The target was the MalT-like TPR region domain-containing protein from Sclerotinia sclerotiorum.

Target sequence: MYTIPELSELSESPESPELPQLSEITHEYNSAHHQTNPTFAEQGHPKDAPEISKRAFKQYVNLQLIKSCALLEISELDQALGHVEEALFIAEDKNLFYEISKCHLYRGLCFIEMKRWREAKIALVRGVNVRGWGGRVEELMREVQMRIDEDKRGRNQEA

Starting minibinder sequence: MDIDEIVKEIRKKLKEVKELVKKEKKTNDEDEKKEIDKEIRKLYKKIADLLEKLLKKSGPSSLSSVLSDESYKFVMRLLFLM

Modelled complex:
């Protein structure tokens, strides 16, 4: 159930925030967090982040997710999960709802590779709203459920 | 570029991202980290462009039939970024 039109229409806009400007906007992000404290959560509630800052945070989240994807490719699973969790923390703190769904989807992917099937299922449920990919996410959830059921049968057979 | 060449280029660029992530973790210099993140973003943009070319050639519903299972899994993980 992967439909190109929804994904293409949203991401191909000339005003699309897909700009690779996290390097240009990372300065604003760093100013908000670096100068006051490396602890992001304690600084997250003031509405001192303008709309440009939301775009910068979205790009920072996507930066963390591409890093996670590269680490998944080489089975550096704990580090891959770490980048996703950093991204998720930022996305939740800044109310980046689409990015929250992407982060949960990537958490699920990490848990799948870790063979943490129940945790993968929970994460994938939260990631189902990723732009036109819901059908593929449902397929992943069914695959994960099969592995959960296989583990139950394996334990019962040995007992 | 055909579909297999596009996937190979995507894999090559993701490998480059992996090496930059490793380099970034070893450095303590914030200016060097910023330059590394800038390079990773350039690679991400190139990967996104290649993914769009891949989708235009095959359509998303055809990806599972034109790619090996391993390549399909790899490509789908990246498509979730978009």

All structures and binding changes were predicted by computation, not measured.

## Mutant 1

In short, R to Y at position 77 with L to F at position 81 was predicted to make binding much worse. Binder R77 had formed a salt bridge with target E73, which the uncharged tyrosine exchanged for a hydrogen bond to target E113. Binder F81 kept the leucine's packing partners and added target C69, but lost a backbone hydrogen bond to target K102 as the pose shifted. Either substitution could have been responsible. The starting design remained the reference, the best design so far and the parent of the next mutant.

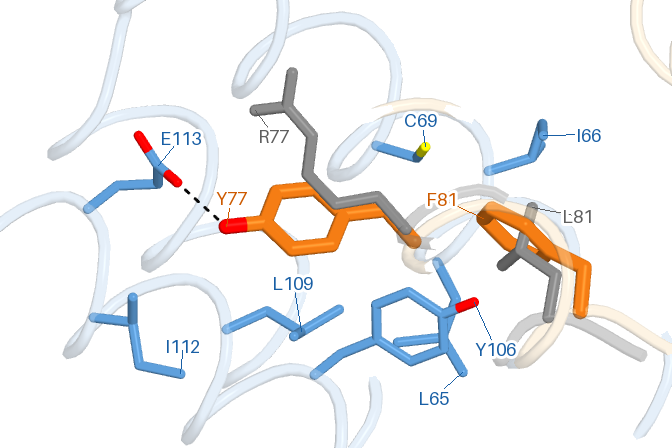
R to Y at position 77 and L to F at position 81, with old side chains gray, new ones orange, and target residues including I66, Y106 and E113 blue. In every panel, a dashed line is a polar contact in that particular model; the text follows the consensus of the predictions, so the two can differ.

## Mutant 2

R to H at position 11 with R to E at position 77 seemed to hurt predicted binding. Neither residue at binder position 11 made a steady contact. Position 77 lost its contacts with target E73, Y106 and L109, and the binder docked differently. Charge reversal beside target E73 was a plausible cause. The reference was kept.

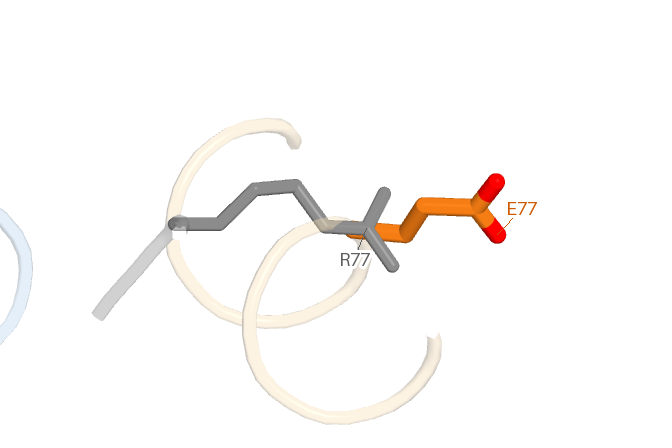
R to E at position 77, with no target residue near enough to draw.

## Mutant 3

E to Y at position 52 with F to P at position 80 left the binder's predicted hold tighter than that of the reference. Binder position 52 had no lasting contact before or after. Binder F80 had lain against target L105, L109, W133, R136 and L140. In a shifted pose, proline nestled against target Y106, V130 and W133 and took over the backbone hydrogen bond to target K102 from binder L81. Binder M76 also gained a backbone hydrogen bond to target W133.

Proline restricts the backbone and may have shaped the end of the third helix to favor these bonds, although its effect was not isolated. This mutant became the reference.

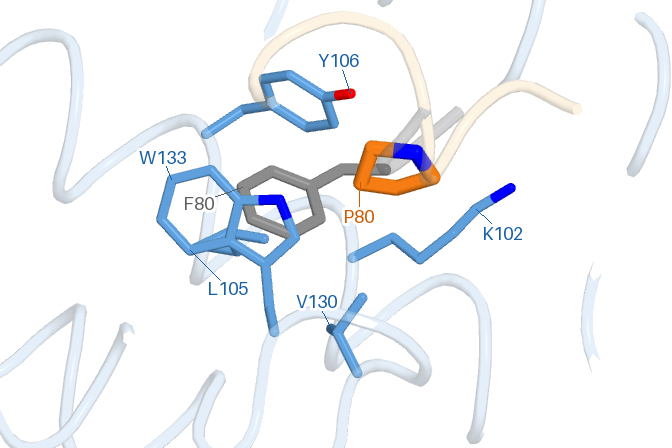
F to P at position 80, among target K102, L105, Y106, V130 and W133.

## Mutant 4

Predicted binding under Y to E at position 72 and P to R at position 80 was greatly impaired. Binder E72 formed a salt bridge with target R136, which the tyrosine had only grazed. Binder R80, however, brought a positive charge close to that same arginine, and the backbone bond to target K102 returned to binder L81. Repulsion and the loss of proline's rigidity may have outweighed the new bridge. Neither substitution was retained.

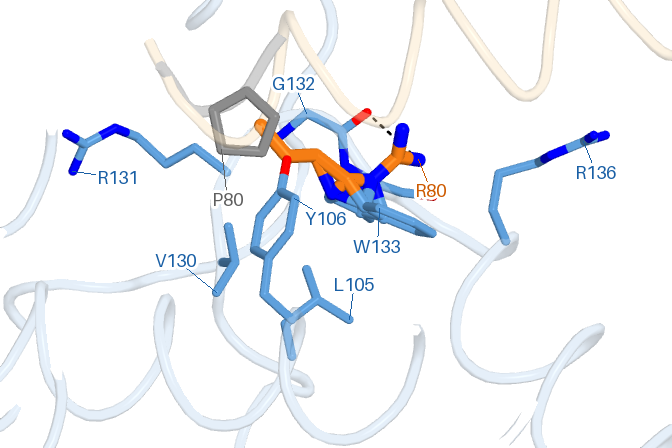
P to R at position 80, with target residues including G132, W133 and R136.

## Mutant 5

Should the binder carry Y to A at position 72 and K to Y at position 73, its affinity was expected to hold roughly steady. Binder position 72 gave up a marginal contact with target R136, while position 73 gained one with target L109. Both positions appeared peripheral in this pose, and the reference stood.

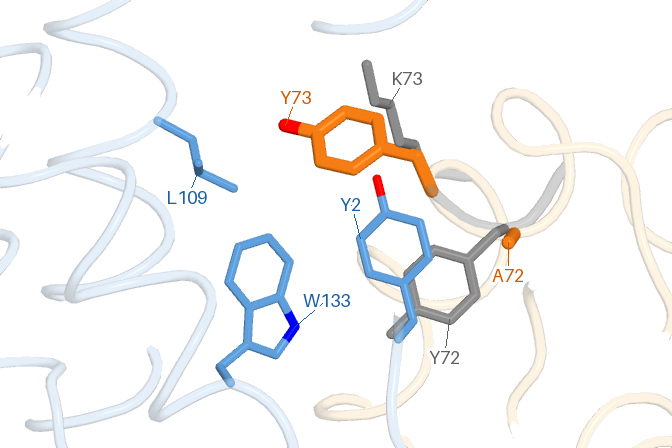
Y to A at position 72 and K to Y at position 73, with target Y2, L109 and W133.

## Mutant 6

The verdict on L to Y at position 78 with P to E at position 80 was a large drop in predicted binding. Binder L78 had rested on target C69, and binder P80 against target Y106, V130 and W133. The mutant could not be placed reliably, so its contacts were unknown. Extra bulk at position 78 or a charge in the largely nonpolar site of position 80 could have been at fault. Both were discarded.

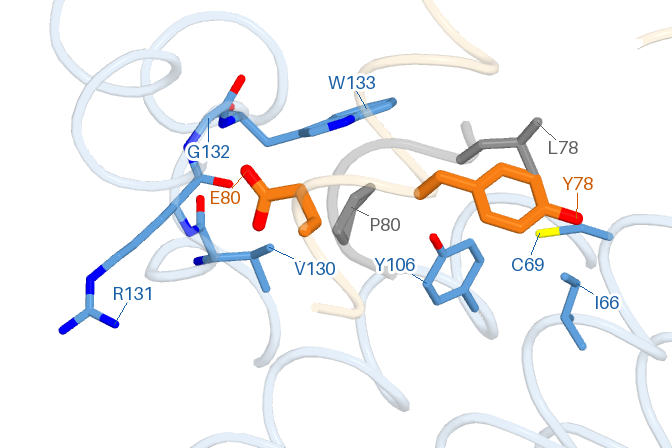
L to Y at position 78 and P to E at position 80, overlaid on the reference pose near target C69, Y106 and W133.

## Mutant 7

Y to W at position 44 with L to F at position 81 appeared to hurt modelled binding badly. Binder W44 kept contact with target I66 but not N62. Binder F81 again added target C69 to L65, I66 and Y106, while binder L14 lost target I66 and C69. The larger rings may have pushed the first helix away from this patch. The reference was unchanged.

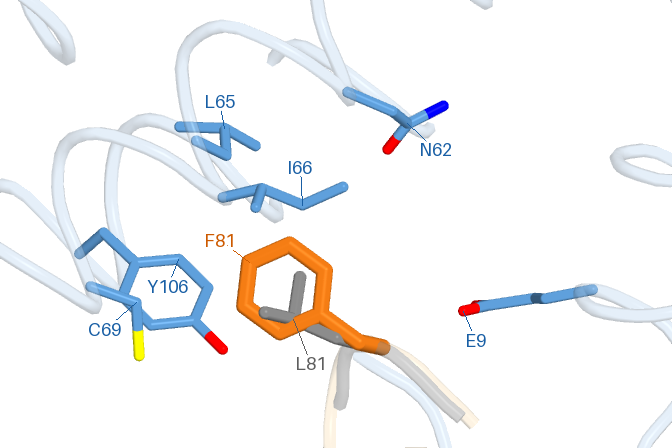
L to F at position 81, with target residues including L65, I66, C69 and Y106.

## Mutant 8

R to N at position 41 with L to Y at position 55 left the computed hold about as it was. Binder position 41 traded a glancing contact with target L63 for packing against target L19, and position 55 remained unengaged. Binder Y44 gained a hydrogen bond to target N62, while binder R11 lost a salt bridge to target E73. Gains and losses may have cancelled, and the reference stayed.

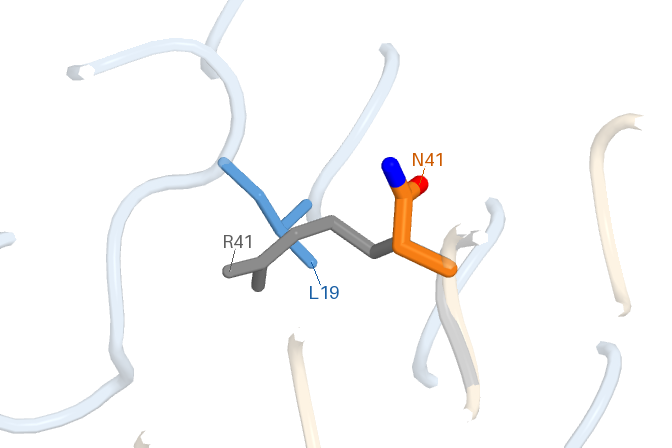
R to N at position 41, beside target L19.

## Mutant 9

Under L to N at position 14 and I to E at position 47, predicted binding was severely impaired. Binder L14 had covered target I66, C69 and A70, whereas asparagine merely brushed target A70 and E73. Binder position 47 lost its light contact with target I66. Both substitutions withdrew nonpolar surface from a hydrophobic patch, a likely reason for the loss, and neither was kept.

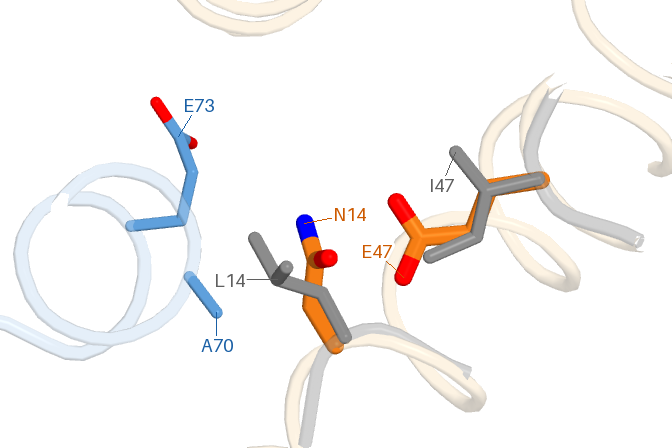
L to N at position 14 and I to E at position 47, with target A70 and E73.

## Mutant 10

With S to F at position 62 and L to R at position 78, the binder's affinity was expected to fall sharply. Binder S62, in a loop, had made no steady contact, whereas binder L78 had met target C69. No trustworthy pose emerged, so the cost of burying arginine's charge there was only a possible explanation. The reference was retained.

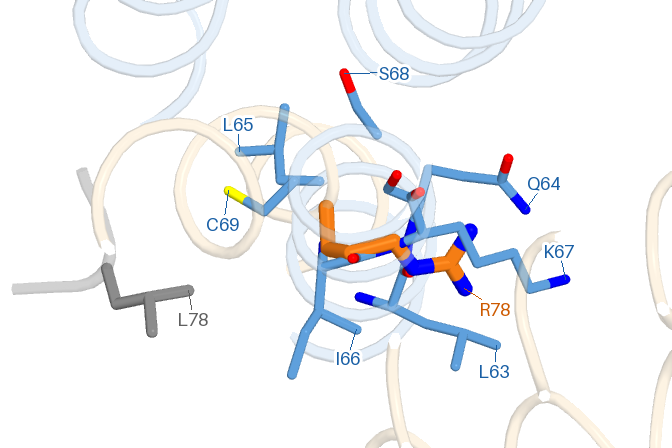
L to R at position 78, overlaid on the reference pose near target L65, I66 and C69.

## Mutant 11

In brief, I to E at position 47 with Y to R at position 52 was predicted to weaken binding. Neither new side chain engaged the target steadily, but the pose moved, separating binder L14 from target I66 and binder Y44 from target N62. Both mutants carrying E47 had fared poorly, suggesting that isoleucine supported neighbouring contacts despite scarcely reaching target I66 itself. This mutant was set aside.

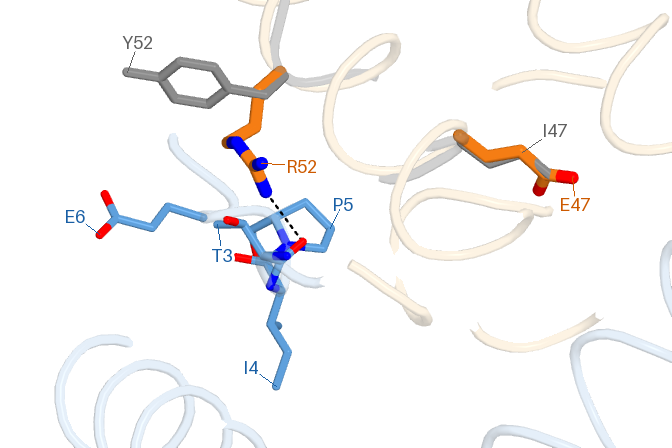
I to E at position 47 and Y to R at position 52, with target T3, I4, P5 and E6.

## Mutant 12

K to Y at position 18 with Y to N at position 44 seemed to help predicted binding. In the binder's first helix, K18 had touched target I74, and tyrosine spanned both L71 and I74, plausibly because a broad ring suited these aliphatic side chains. In the second helix, the smaller N44 kept target I66 but released N62. As the pose adjusted, binder R41 settled against target L63 and binder P80 against target K102. The two substitutions could not be credited separately, and both passed into the new reference.

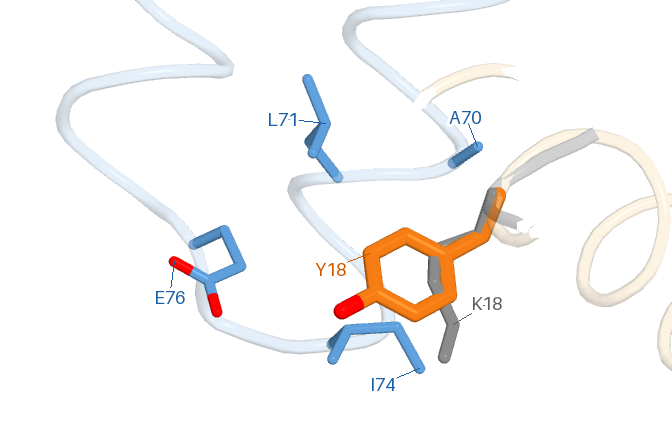
K to Y at position 18, beside target A70, L71, I74 and E76.

## Mutant 13

L to Q at position 14 with L to A at position 78 left the predicted hold far looser. The two binder leucines had covered adjacent target residues, L14 meeting I66 and A70, and L78 meeting C69. A polar replacement and a shortened one may have stripped this patch of its packing, though the pose was too uncertain to show it. Neither was carried forward.

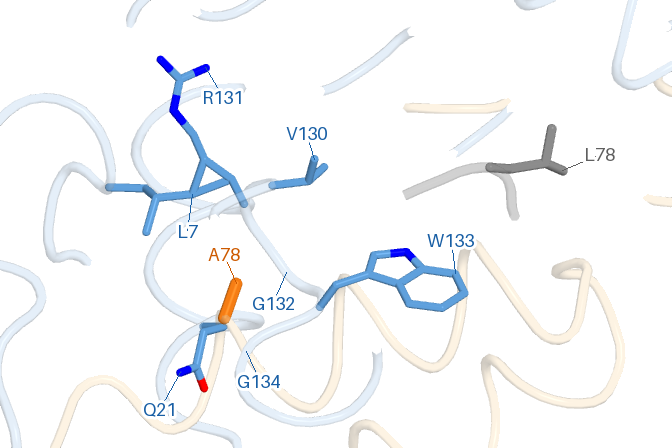
L to A at position 78, overlaid on the reference pose with target residues including V130, R131 and W133.

## Mutant 14

Modelled binding under D to I at position 49 and K to F at position 56 was essentially preserved. Binder position 49 exchanged a hydrogen bond to target Y29 for packing against target L7 and S8, apparently an even trade. Binder position 56 found no steady partner with either side chain. The reference stood.

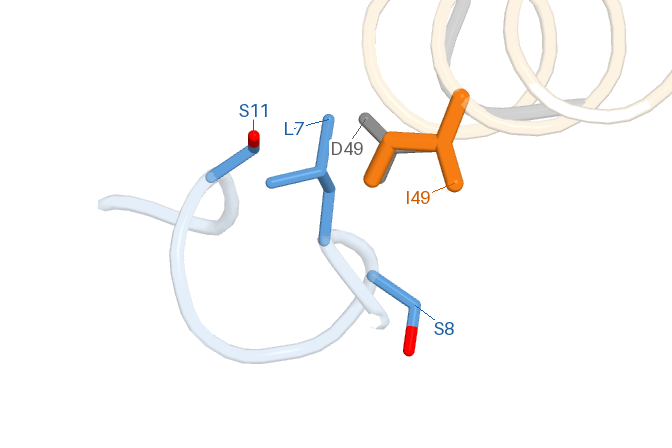
D to I at position 49, beside target L7, S8 and S11.

## Mutant 15

Should the binder carry K to R at position 56 and L to K at position 81, its affinity was predicted to fall. Binder position 56 again made no lasting contact. Binder K81 retained target I66 and Y106 and added a backbone hydrogen bond to the latter, but lost target L65. Binder P80 also parted from target K102, and binder K73 from target E113. A positive charge probably fitted poorly in a nonpolar site near target K102. The reference was kept.

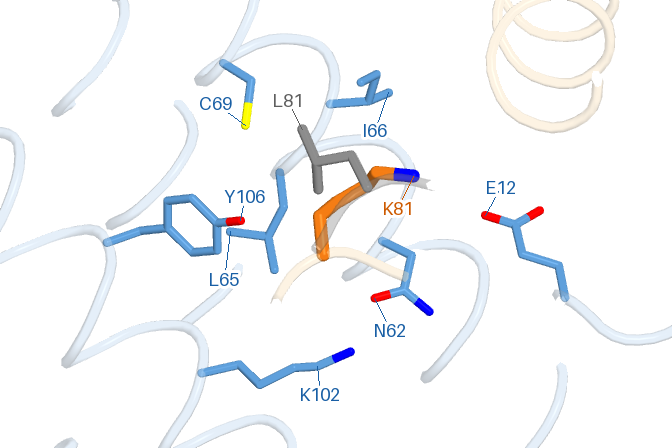
L to K at position 81, with target residues including L65, I66, K102 and Y106.

## Mutant 16

The result for L to I at position 14 with L to F at position 63 was little change in computed binding. Binder I14 kept target A70 and exchanged I66 for E73, suggesting that another aliphatic shape was tolerable. In the binder's loop, F63 lost the leucine's contact with target L22 without evident cost. Neither substitution was adopted.

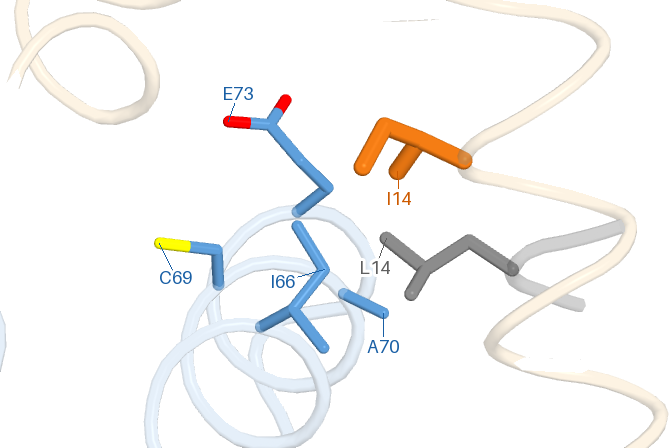
L to I at position 14, beside target I66, C69, A70 and E73.

## What the predictions favored

The best design was mutant 12, predicted to bind far better than the start. It carried K to Y at position 18, Y to N at position 44, E to Y at position 52 and F to P at position 80.

Final sequence: MDIDEIVKEIRKKLKEVYELVKKEKKTNDEDEKKEIDKEIRKLNKKIADLLYKLLKKSGPSSLSSVLSDESYKFVMRLLPLM

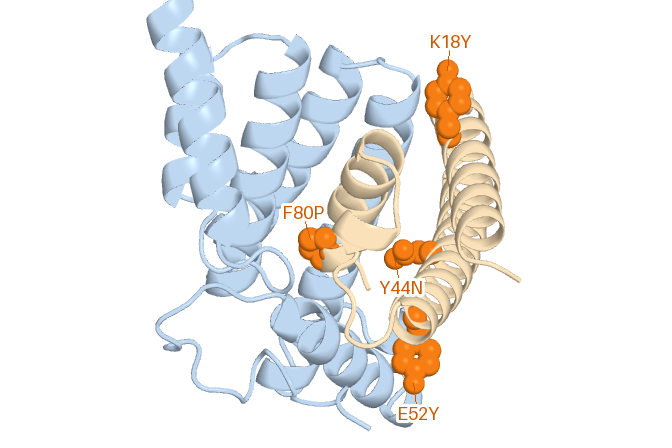
The final complex, with the target pale blue, the binder pale orange and the substituted side chains as orange spheres.

Because substitutions came in pairs, preferences at single positions remained inferences. The predictions favored aliphatic side chains at binder positions 14, 78 and 81, covering target L65, I66, C69 and A70, with binder I47 in support. They also favored proline at binder position 80, against target Y106, V130 and W133 with its backbone bonded to K102, and an aromatic residue at position 18 paired with a smaller one at 44. Binder Y52, initially without a partner, finally lay against target T26, Y29 and N30 and hydrogen-bonded to N30.

Complementary charges surrounded this core: binder R11 and R77 paired with target E73, binder K73 and R77 with target E113, and binder E24 and D37 with target K67. Binder positions 41, 49, 55, 56, 63, 72 and 73 each tolerated a replacement. The predictions disfavored polar residues at position 14, glutamate at 47, loss of arginine at 77, a charge at 80, and every replacement tried for the leucines at 78 and 81.